Q: The target is a bacterial diadenosine tetraphosphate (Ap4A) hydrolase, possibly just one domain of it: MRKGHLLIVPKQHYATYFDIPGPTKQAMDTLLAEGKALLDQTYQPAGYNIGINVGAAAGQTVMHAHVHLIPRYTGDVPDPRGGVRKLIPAAVKRLLK

The starting design is an 81-residue minibinder: QNYADYYKAEVVRDLDDVLIFRAKNDEGVVDLDLGYDPDNNTFRLFAFTEDGHIYLFRYDLDTDEFSEPEEITEEEYYLLQ

A model of the two together, with the target as the first chain:
């Protein structure tokens, strides 16, 4: 039904995604792929969104970088078009056409 | 309190210095958020359910253990995030 939302989080404190060193980002990318494989086996999602909030203007509330892996299922929203582009109201208006 | 026992957080994978967190549940968690308490070196994992409950799981980075989960209010969430 849902959900299988995963968080990929470095143990060391980096305020934003852009502060994370290269080797740590490579480890996070490896775990992102492993997380997807786990979700594929467990829930068979129809798709995924991968999201990172950087800075307060983008909705980052905790200053410890993390990545959201969000499985999506057919029909989980009325109109999934645009995905993460719907964060901006003007883009939502355009996509409703 | 009983619903907090059904919604469990876990570390799925620990690769060097990176973790994967998830919440297990029978009723469906629809959102996750992360907090961090630097004074105690503890992650706060917030799980939001479809029916409007919020569950808090604290992960101690020094011991690599979750504390007992608790249900919190929306006000408490905004204070802790």
């Amino acid at each position: 039904m849902r959900k299988g939302h995963l968080l990929i989080v470095p143990k060391q404190h980096y305020a934003t995604y852009f502060d994370i060193p290269g080797p740590t980002k490579q480890a996070m990318d490896t775990l992102l792929a492993e997380g997807k494989a786990l979700l594929d086996q467990t829930y068979q999602p129809a798709g995924y969104n991968i999201g990172i909030n950087v800075g307060a203007a983008a909705g980052q509330t905790v200053m410890h970088a993390h990545v959201h892996l969000i499985p999506r299922y057919t029909g989980d929203v009325p109109d999934p078009r645009g995905g993460v582009r719907k964060l901006i109201p003007a883009a939502v208006k355009r996509l409703l056409k | 309190q009983n619903y907090a026992d059904y919604y469990k957080a876990e570390v799925v994978r620990d690769l060097d210095d990176v973790l994967i967190f998830r919440a297990k549940n029978d009723e469906g968690v629809v959102d996750l958020d992360l907090g961090y308490d630097p004074d105690n070196n503890t992650f706060r994992l917030f799980a939001f359910t479809e029916d409007g409950h919020i569950y808090l799981f604290r992960y101690d980075l020094d011991t690599d253990e979750f504390s007992e989960p608790e249900e919190i209010t929306e006000e408490e969430y905004y204070l802790l995030q």

What does the site look like?

A: Binder strand 2 pairs with a target strand, making backbone hydrogen bonds to the target's Leu7 and Val9. On one side, binder strands 1 and 2 meet a helical surface that includes target Ala27, Met28, Thr30, Leu31, Glu34 and Leu38. On the other, binder strands 3 and 4 cover the side chains of target Leu7 and Val9, along with the loop residues His5, His64 and His66. Target Lys11 lies just past the end of the paired strand.

All structures here are computed rather than measured, as is every verdict on whether a change strengthens, weakens or preserves binding.

Q: Each variant is compared with the running best, initially the starting design. What happens with Asp16Gly, in the loop between binder strands 1 and 2?

A: It is predicted to be advantageous and becomes the running best. The aspartate has no steady contact with the target, while the glycine just grazes target Lys11. Nearby, binder Leu19 gains contact with target Val9, and binder Leu15 loses contact with target Thr30. Glycine can adopt backbone angles that other residues find costly, so it may ease the turn into the pairing strand.

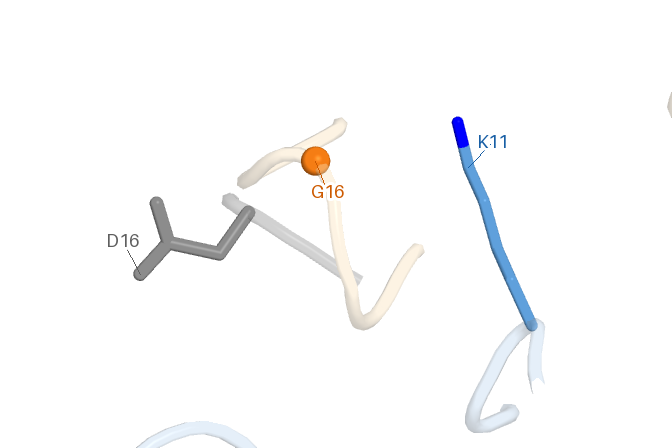
Asp16Gly is shown beside target Lys11, with the old side chain in gray, the new one in orange and the target in blue. Here and below, any dashes link polar atoms that lie close in one sampled model; the text follows the consensus of the predictions, so the two can differ.

Q: What about Glu75Tyr, in the binder's helix?

A: This change is predicted to be tolerated, with no clear gain, so the running best stays. Neither residue makes a lasting contact with the target. A salt bridge appears elsewhere, between binder Glu27 and target Lys3, but brings no evident benefit.

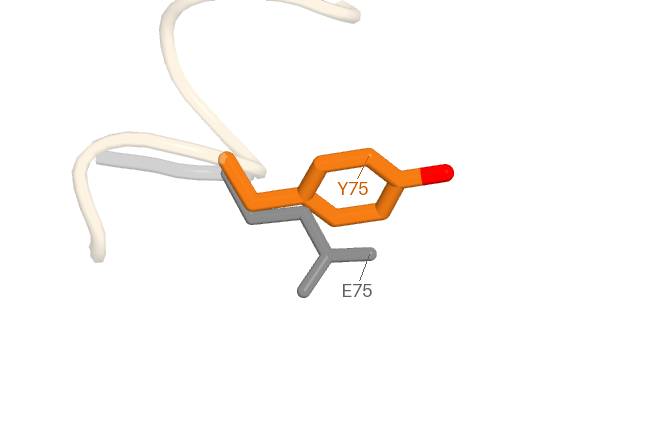
Glu75Tyr is shown with no target residue close enough to be drawn.

Q: And Thr42Val, on binder strand 4?

A: Binding is expected to stay about the same, and the change is not kept. Threonine and valine are similar in shape and both suit a strand. Neither engages the target steadily, so replacing the hydroxyl with a methyl probably matters little to the interface.

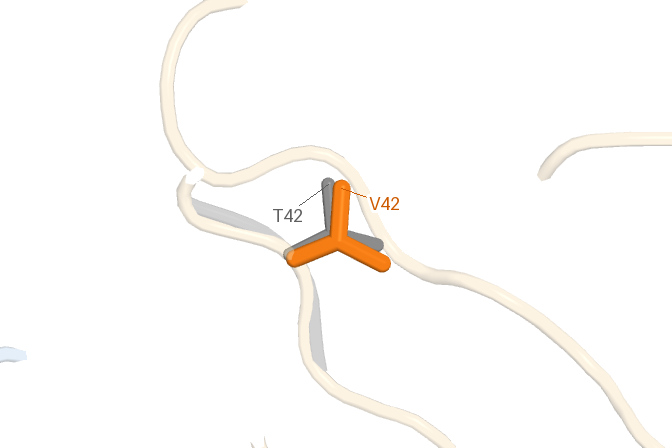
Thr42Val is shown without target residues, as none lies near enough.

Q: How does Phe43Asn, on the same strand, fare?

A: This variant is expected to be a weaker binder, so Phe43 stays. The phenylalanine ring rests against target Val9 and His64. Asparagine hydrogen-bonds to His64 but gives up that packing. Binder Leu34 and Tyr36 gain contacts with target Leu7 and His64 respectively, yet these and the new bond apparently cannot replace a broad nonpolar face over Val9.

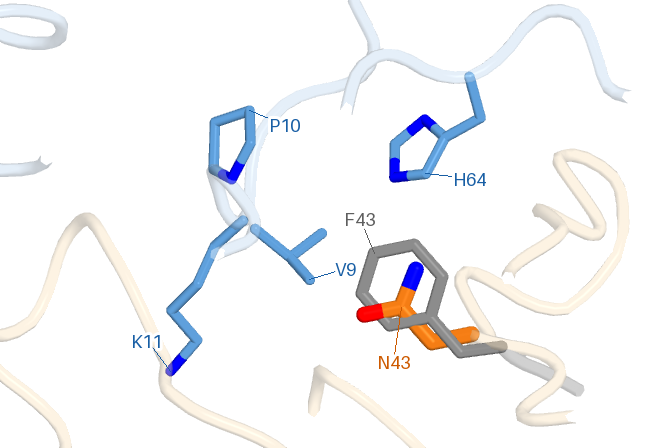
Phe43Asn is shown with target Val9, Pro10, Lys11 and His64.

Q: What does Leu32Thr do, on binder strand 3?

A: It is predicted to be severely damaging and is dropped. Leucine lies against target His5 and Leu7, whereas threonine offers only a hydrogen bond to His5. Elsewhere, binder Ile20 picks up target Ile8 and binder Tyr36 meets target His64, while binder Gln81 loses its packing against target Thr61. The likely problem is that the shorter, more polar threonine cannot fill the space beside Leu7.

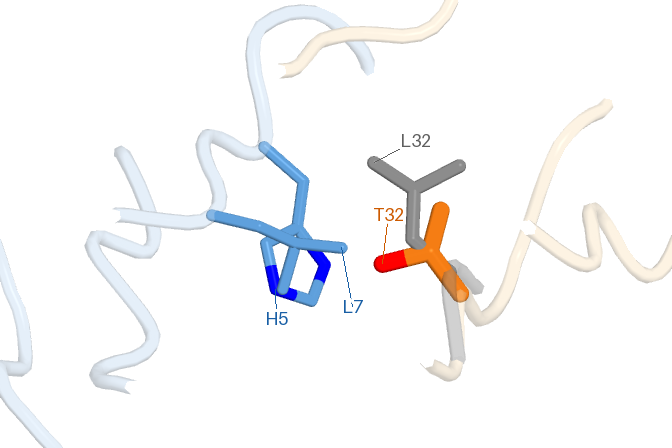
Leu32Thr is shown with target His5 and Leu7.

Q: What about Leu34Tyr, further along that strand?

A: A much weaker binder is expected, so the running best is unchanged. Leucine contacts target Val9 and His66. Tyrosine keeps both, reaches target Val62 and His64, and hydrogen-bonds to His64. Binder Tyr36 and Phe43 also gain contacts, with target His64 and Lys11 respectively, though binder Leu19 no longer packs against target Val9.

These mostly added contacts do not explain the result. One possibility is that the long, rigid ring crowds a space that leucine fits well.

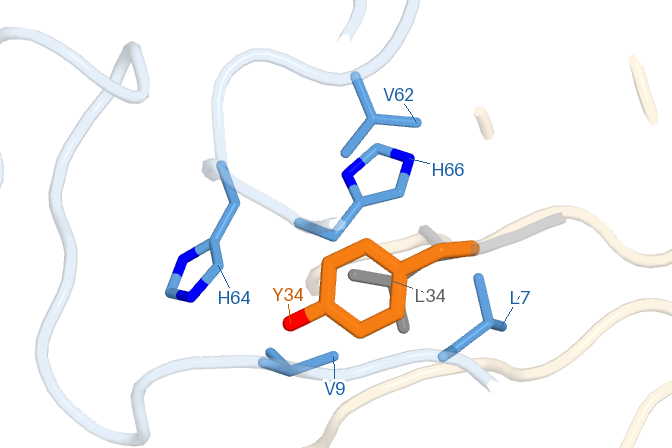
Leu34Tyr is shown among target Leu7, Val9, Val62, His64 and His66.

Q: How does Val12Ala, on binder strand 1, compare?

A: It is expected to be a stronger binder, and Ala12 joins Gly16 in the running best. Valine and alanine both merely brush target Leu38, so the visible differences lie elsewhere. Binder Leu15 regains target Thr30, and binder Arg22 hydrogen-bonds to target Tyr43. The salt bridge from binder Asp14 to target Lys11 is lost, as is the packing of binder Leu19 against target Val9. A smaller side chain may let this strand settle differently against the target helix.

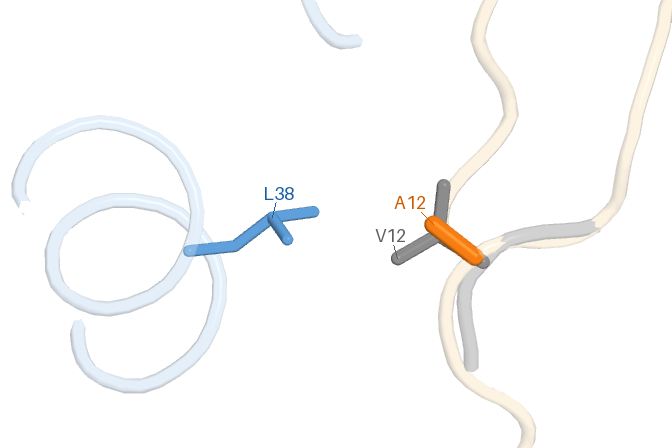
Val12Ala is shown beside target Leu38.

Q: What happens with Leu32Arg, on binder strand 3?

A: The change is predicted to be highly damaging and is not carried forward. Arginine still lies against target His5, but it loses leucine's backbone hydrogen bond to that residue and its contact with target Leu7. Binder Arg22 also lets go of target Leu6 and Tyr43, and binder Leu15 of target Thr30. Gains elsewhere, including bonds from binder Asp14 and Gly16 to target Lys11, do not compensate. As with threonine, the loss of Leu7 suggests that this spot needs a well-fitted nonpolar group.

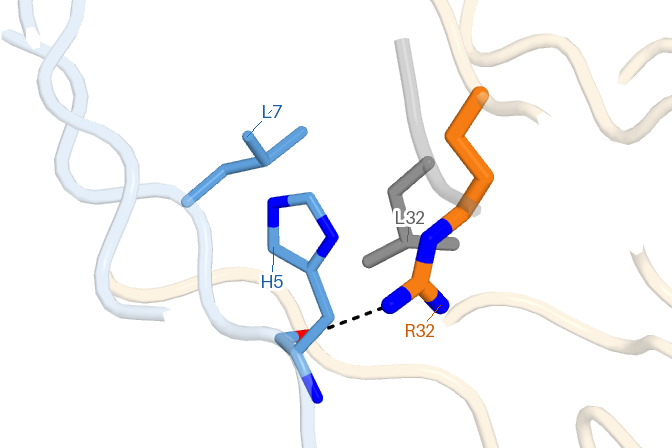
Leu32Arg is shown with target His5 and Leu7.

Q: And Phe21Ala, on binder strand 2?

A: This one is predicted to be damaging, so Phe21 remains. Alanine preserves the backbone hydrogen bond with target Leu7 but cannot reach target Val9 as the ring does. Binder Leu32 also loses target Leu7, and binder Arg22 and Asp26 lose their hydrogen bonds to target Tyr43. Binder Leu19 returns to Val9 and new bonds form to target Lys11, without making up the difference. The ring appears to add something that strand pairing alone cannot supply.

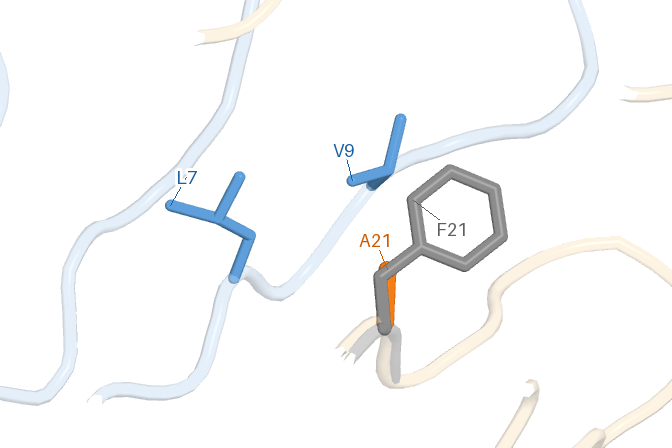
Phe21Ala is shown with target Leu7 and Val9.

Q: What does Asp14Thr do, on binder strand 1?

A: It is predicted to be advantageous and enters the running best, alongside Ala12 and Gly16. In this background the aspartate only skims target Lys11, and threonine is just as lightly in touch with target Leu31. Binder Arg13 even loses its packing against Leu31 and its salt bridge with target Glu34, so the contacts do not account for the gain. Threonine favors strand geometry far more than aspartate does, and it may steady the binder's own structure.

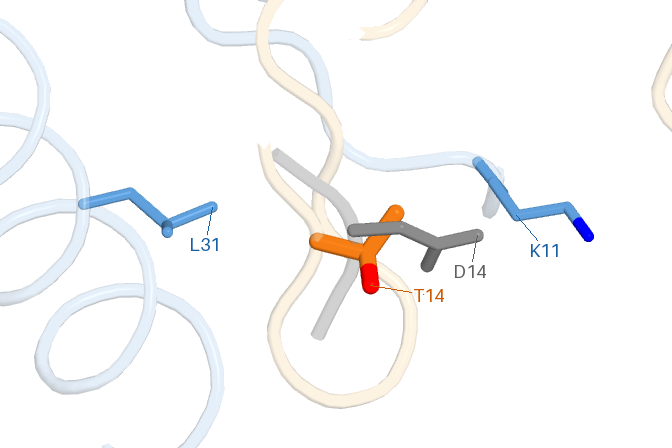
Asp14Thr is shown with target Lys11 and Leu31.

Q: How about Leu34Trp, on binder strand 3?

A: The variant is expected to be a far weaker binder and is set aside. In the running best, leucine sits against target Val9, Val62 and His66. Tryptophan keeps Val9 and His66 but trades Val62 for target Leu7. Binder Ile20 gains target Ile8, while binder Leu32 loses its backbone hydrogen bond to target His5 and binder Glu50 its salt bridge with target Arg2. Together with the tyrosine result, this suggests that a bulky aromatic here disturbs the surrounding fit.

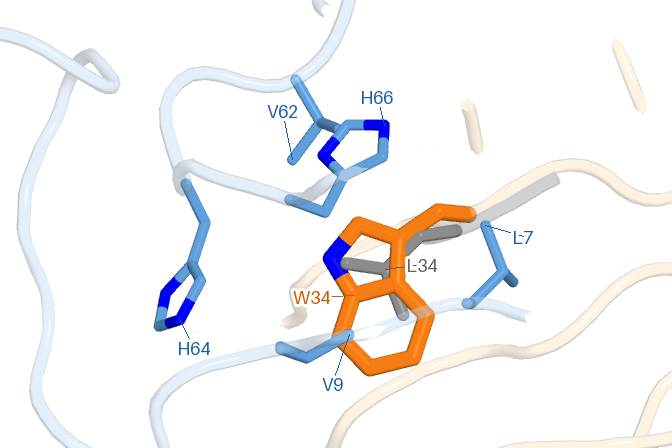
Leu34Trp is shown among target Leu7, Val9, Val62, His64 and His66.

Q: What comes of Ala12Ser, on binder strand 1?

A: Serine is predicted to be tolerated but no better, so Ala12 stays. Both residues make only glancing contact with target Leu38. Since both are smaller than valine, size may matter more than polarity at this edge of the interface.

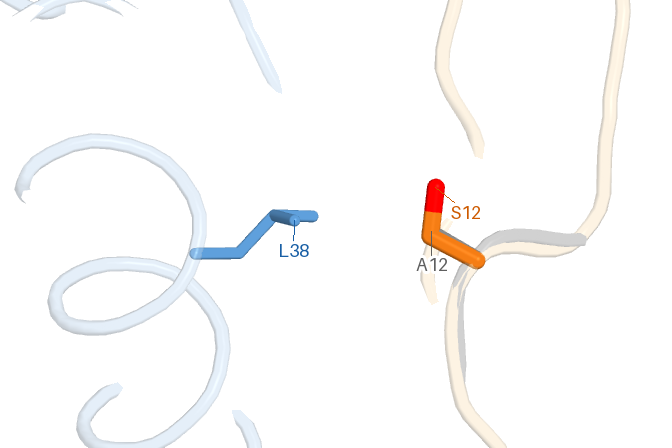
Ala12Ser is shown beside target Leu38.

Q: And Glu27Pro, in the loop between binder strands 2 and 3?

A: Predicted binding is essentially unchanged, and the running best stands. Glutamate has only a faint contact with target Lys3, and proline has no steady contact at all. That interaction seems dispensable, and the loop apparently accommodates proline's restricted backbone.

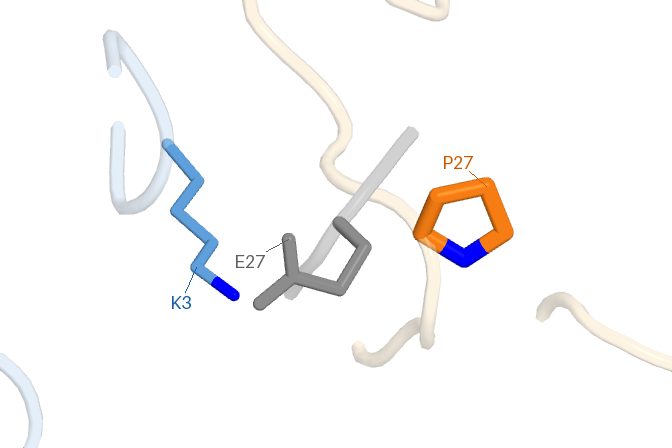
Glu27Pro is shown near target Lys3.

Q: What about Thr14Pro, on binder strand 1?

A: It is predicted to be strongly damaging, so Thr14 is retained. The only contact lost is threonine's light touch on target Leu31, which seems too little to explain the effect. Proline lacks a backbone amide hydrogen and fits poorly in most strands. It probably distorts the segment that presents binder Leu15 to the target helix, consistent with the idea that threonine helps by supporting this strand.

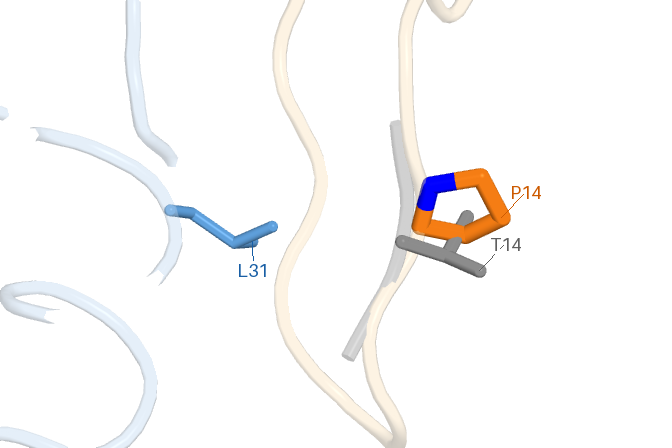
Thr14Pro is shown near target Leu31.

Q: How does Leu32Tyr, on binder strand 3, fare?

A: This variant is expected to be a much weaker binder and is not kept. Tyrosine stays against target His5 but loses the backbone hydrogen bond to it and the contact with target Leu7. The salt bridge from binder Glu50 to target Arg2 also goes, along with the contact between binder Gln81 and target Thr61. Threonine, arginine and tyrosine differ widely, yet all lose Leu7, which points to leucine's shape as well as its nonpolar character.

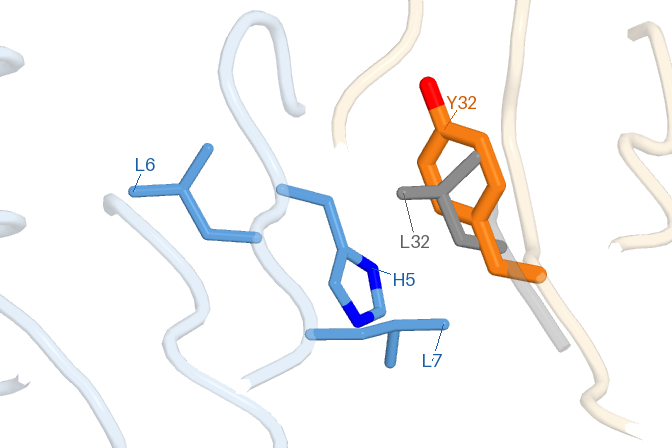
Leu32Tyr is shown with target His5, Leu6 and Leu7.

Q: What happens with Arg13His, on binder strand 1?

A: The change is predicted to be tolerated, without enough benefit to replace the running best. Arginine is by now only marginally in contact with target Leu31, Glu34 and Leu38, while histidine rests against Glu34. A long, positively charged side chain does not appear essential here.

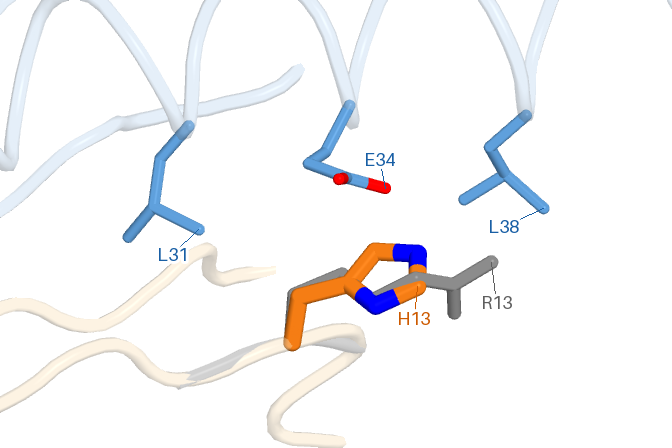
Arg13His is shown with target Leu31, Glu34 and Leu38.

Q: Which design is best overall?

A: The one combining Val12Ala, Asp14Thr and Asp16Gly. Its interface is modelled with confidence, and it is expected to be a far stronger binder than the starting design.

Its sequence is: QNYADYYKAEVARTLGDVLIFRAKNDEGVVDLDLGYDPDNNTFRLFAFTEDGHIYLFRYDLDTDEFSEPEEITEEEYYLLQ

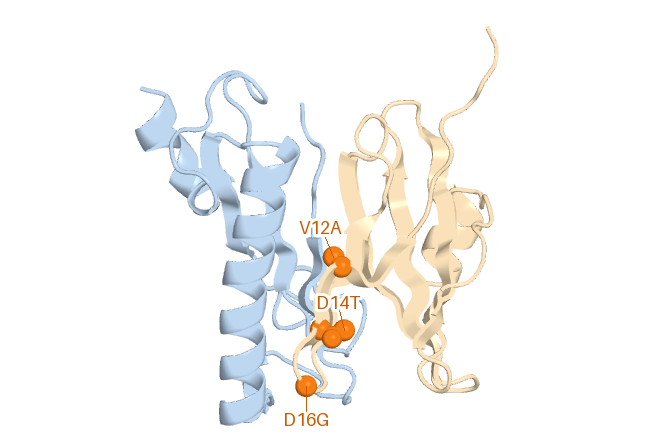
The whole final complex is shown with the target in pale blue, the binder in pale orange and the side chains that differ from the start as orange spheres.

Q: What does this target want from a binder?

A: The predictions favor a paired strand with nonpolar packing on both sides. Binder Asp17, Leu19 and Phe21 make backbone hydrogen bonds with target Lys11, Val9 and Leu7 respectively. Binder Leu15, Val18 and Ile20 cover the helix around target Leu31, and binder Glu50 and Asp64 form salt bridges with target Arg2 and Lys11, although no variant tests those side chains.

On the other side, the predictions favor leucine at binder positions 32 and 34, and phenylalanine at 21 and 43 over target Val9. At the binder's edge, they favor a small residue at 12, a strand-forming threonine at 14 and glycine at 16, none of which touches the target much. Binder positions 13, 27, 42 and 75 each accept the one substitution tried.

The predictions argue against threonine, arginine or tyrosine at binder position 32, large aromatics at 34, removing the ring at 21 or 43, and proline at 14. In these models, a new hydrogen bond or extra contacts do not make up for losing a well-fitted nonpolar side chain in the core of the interface.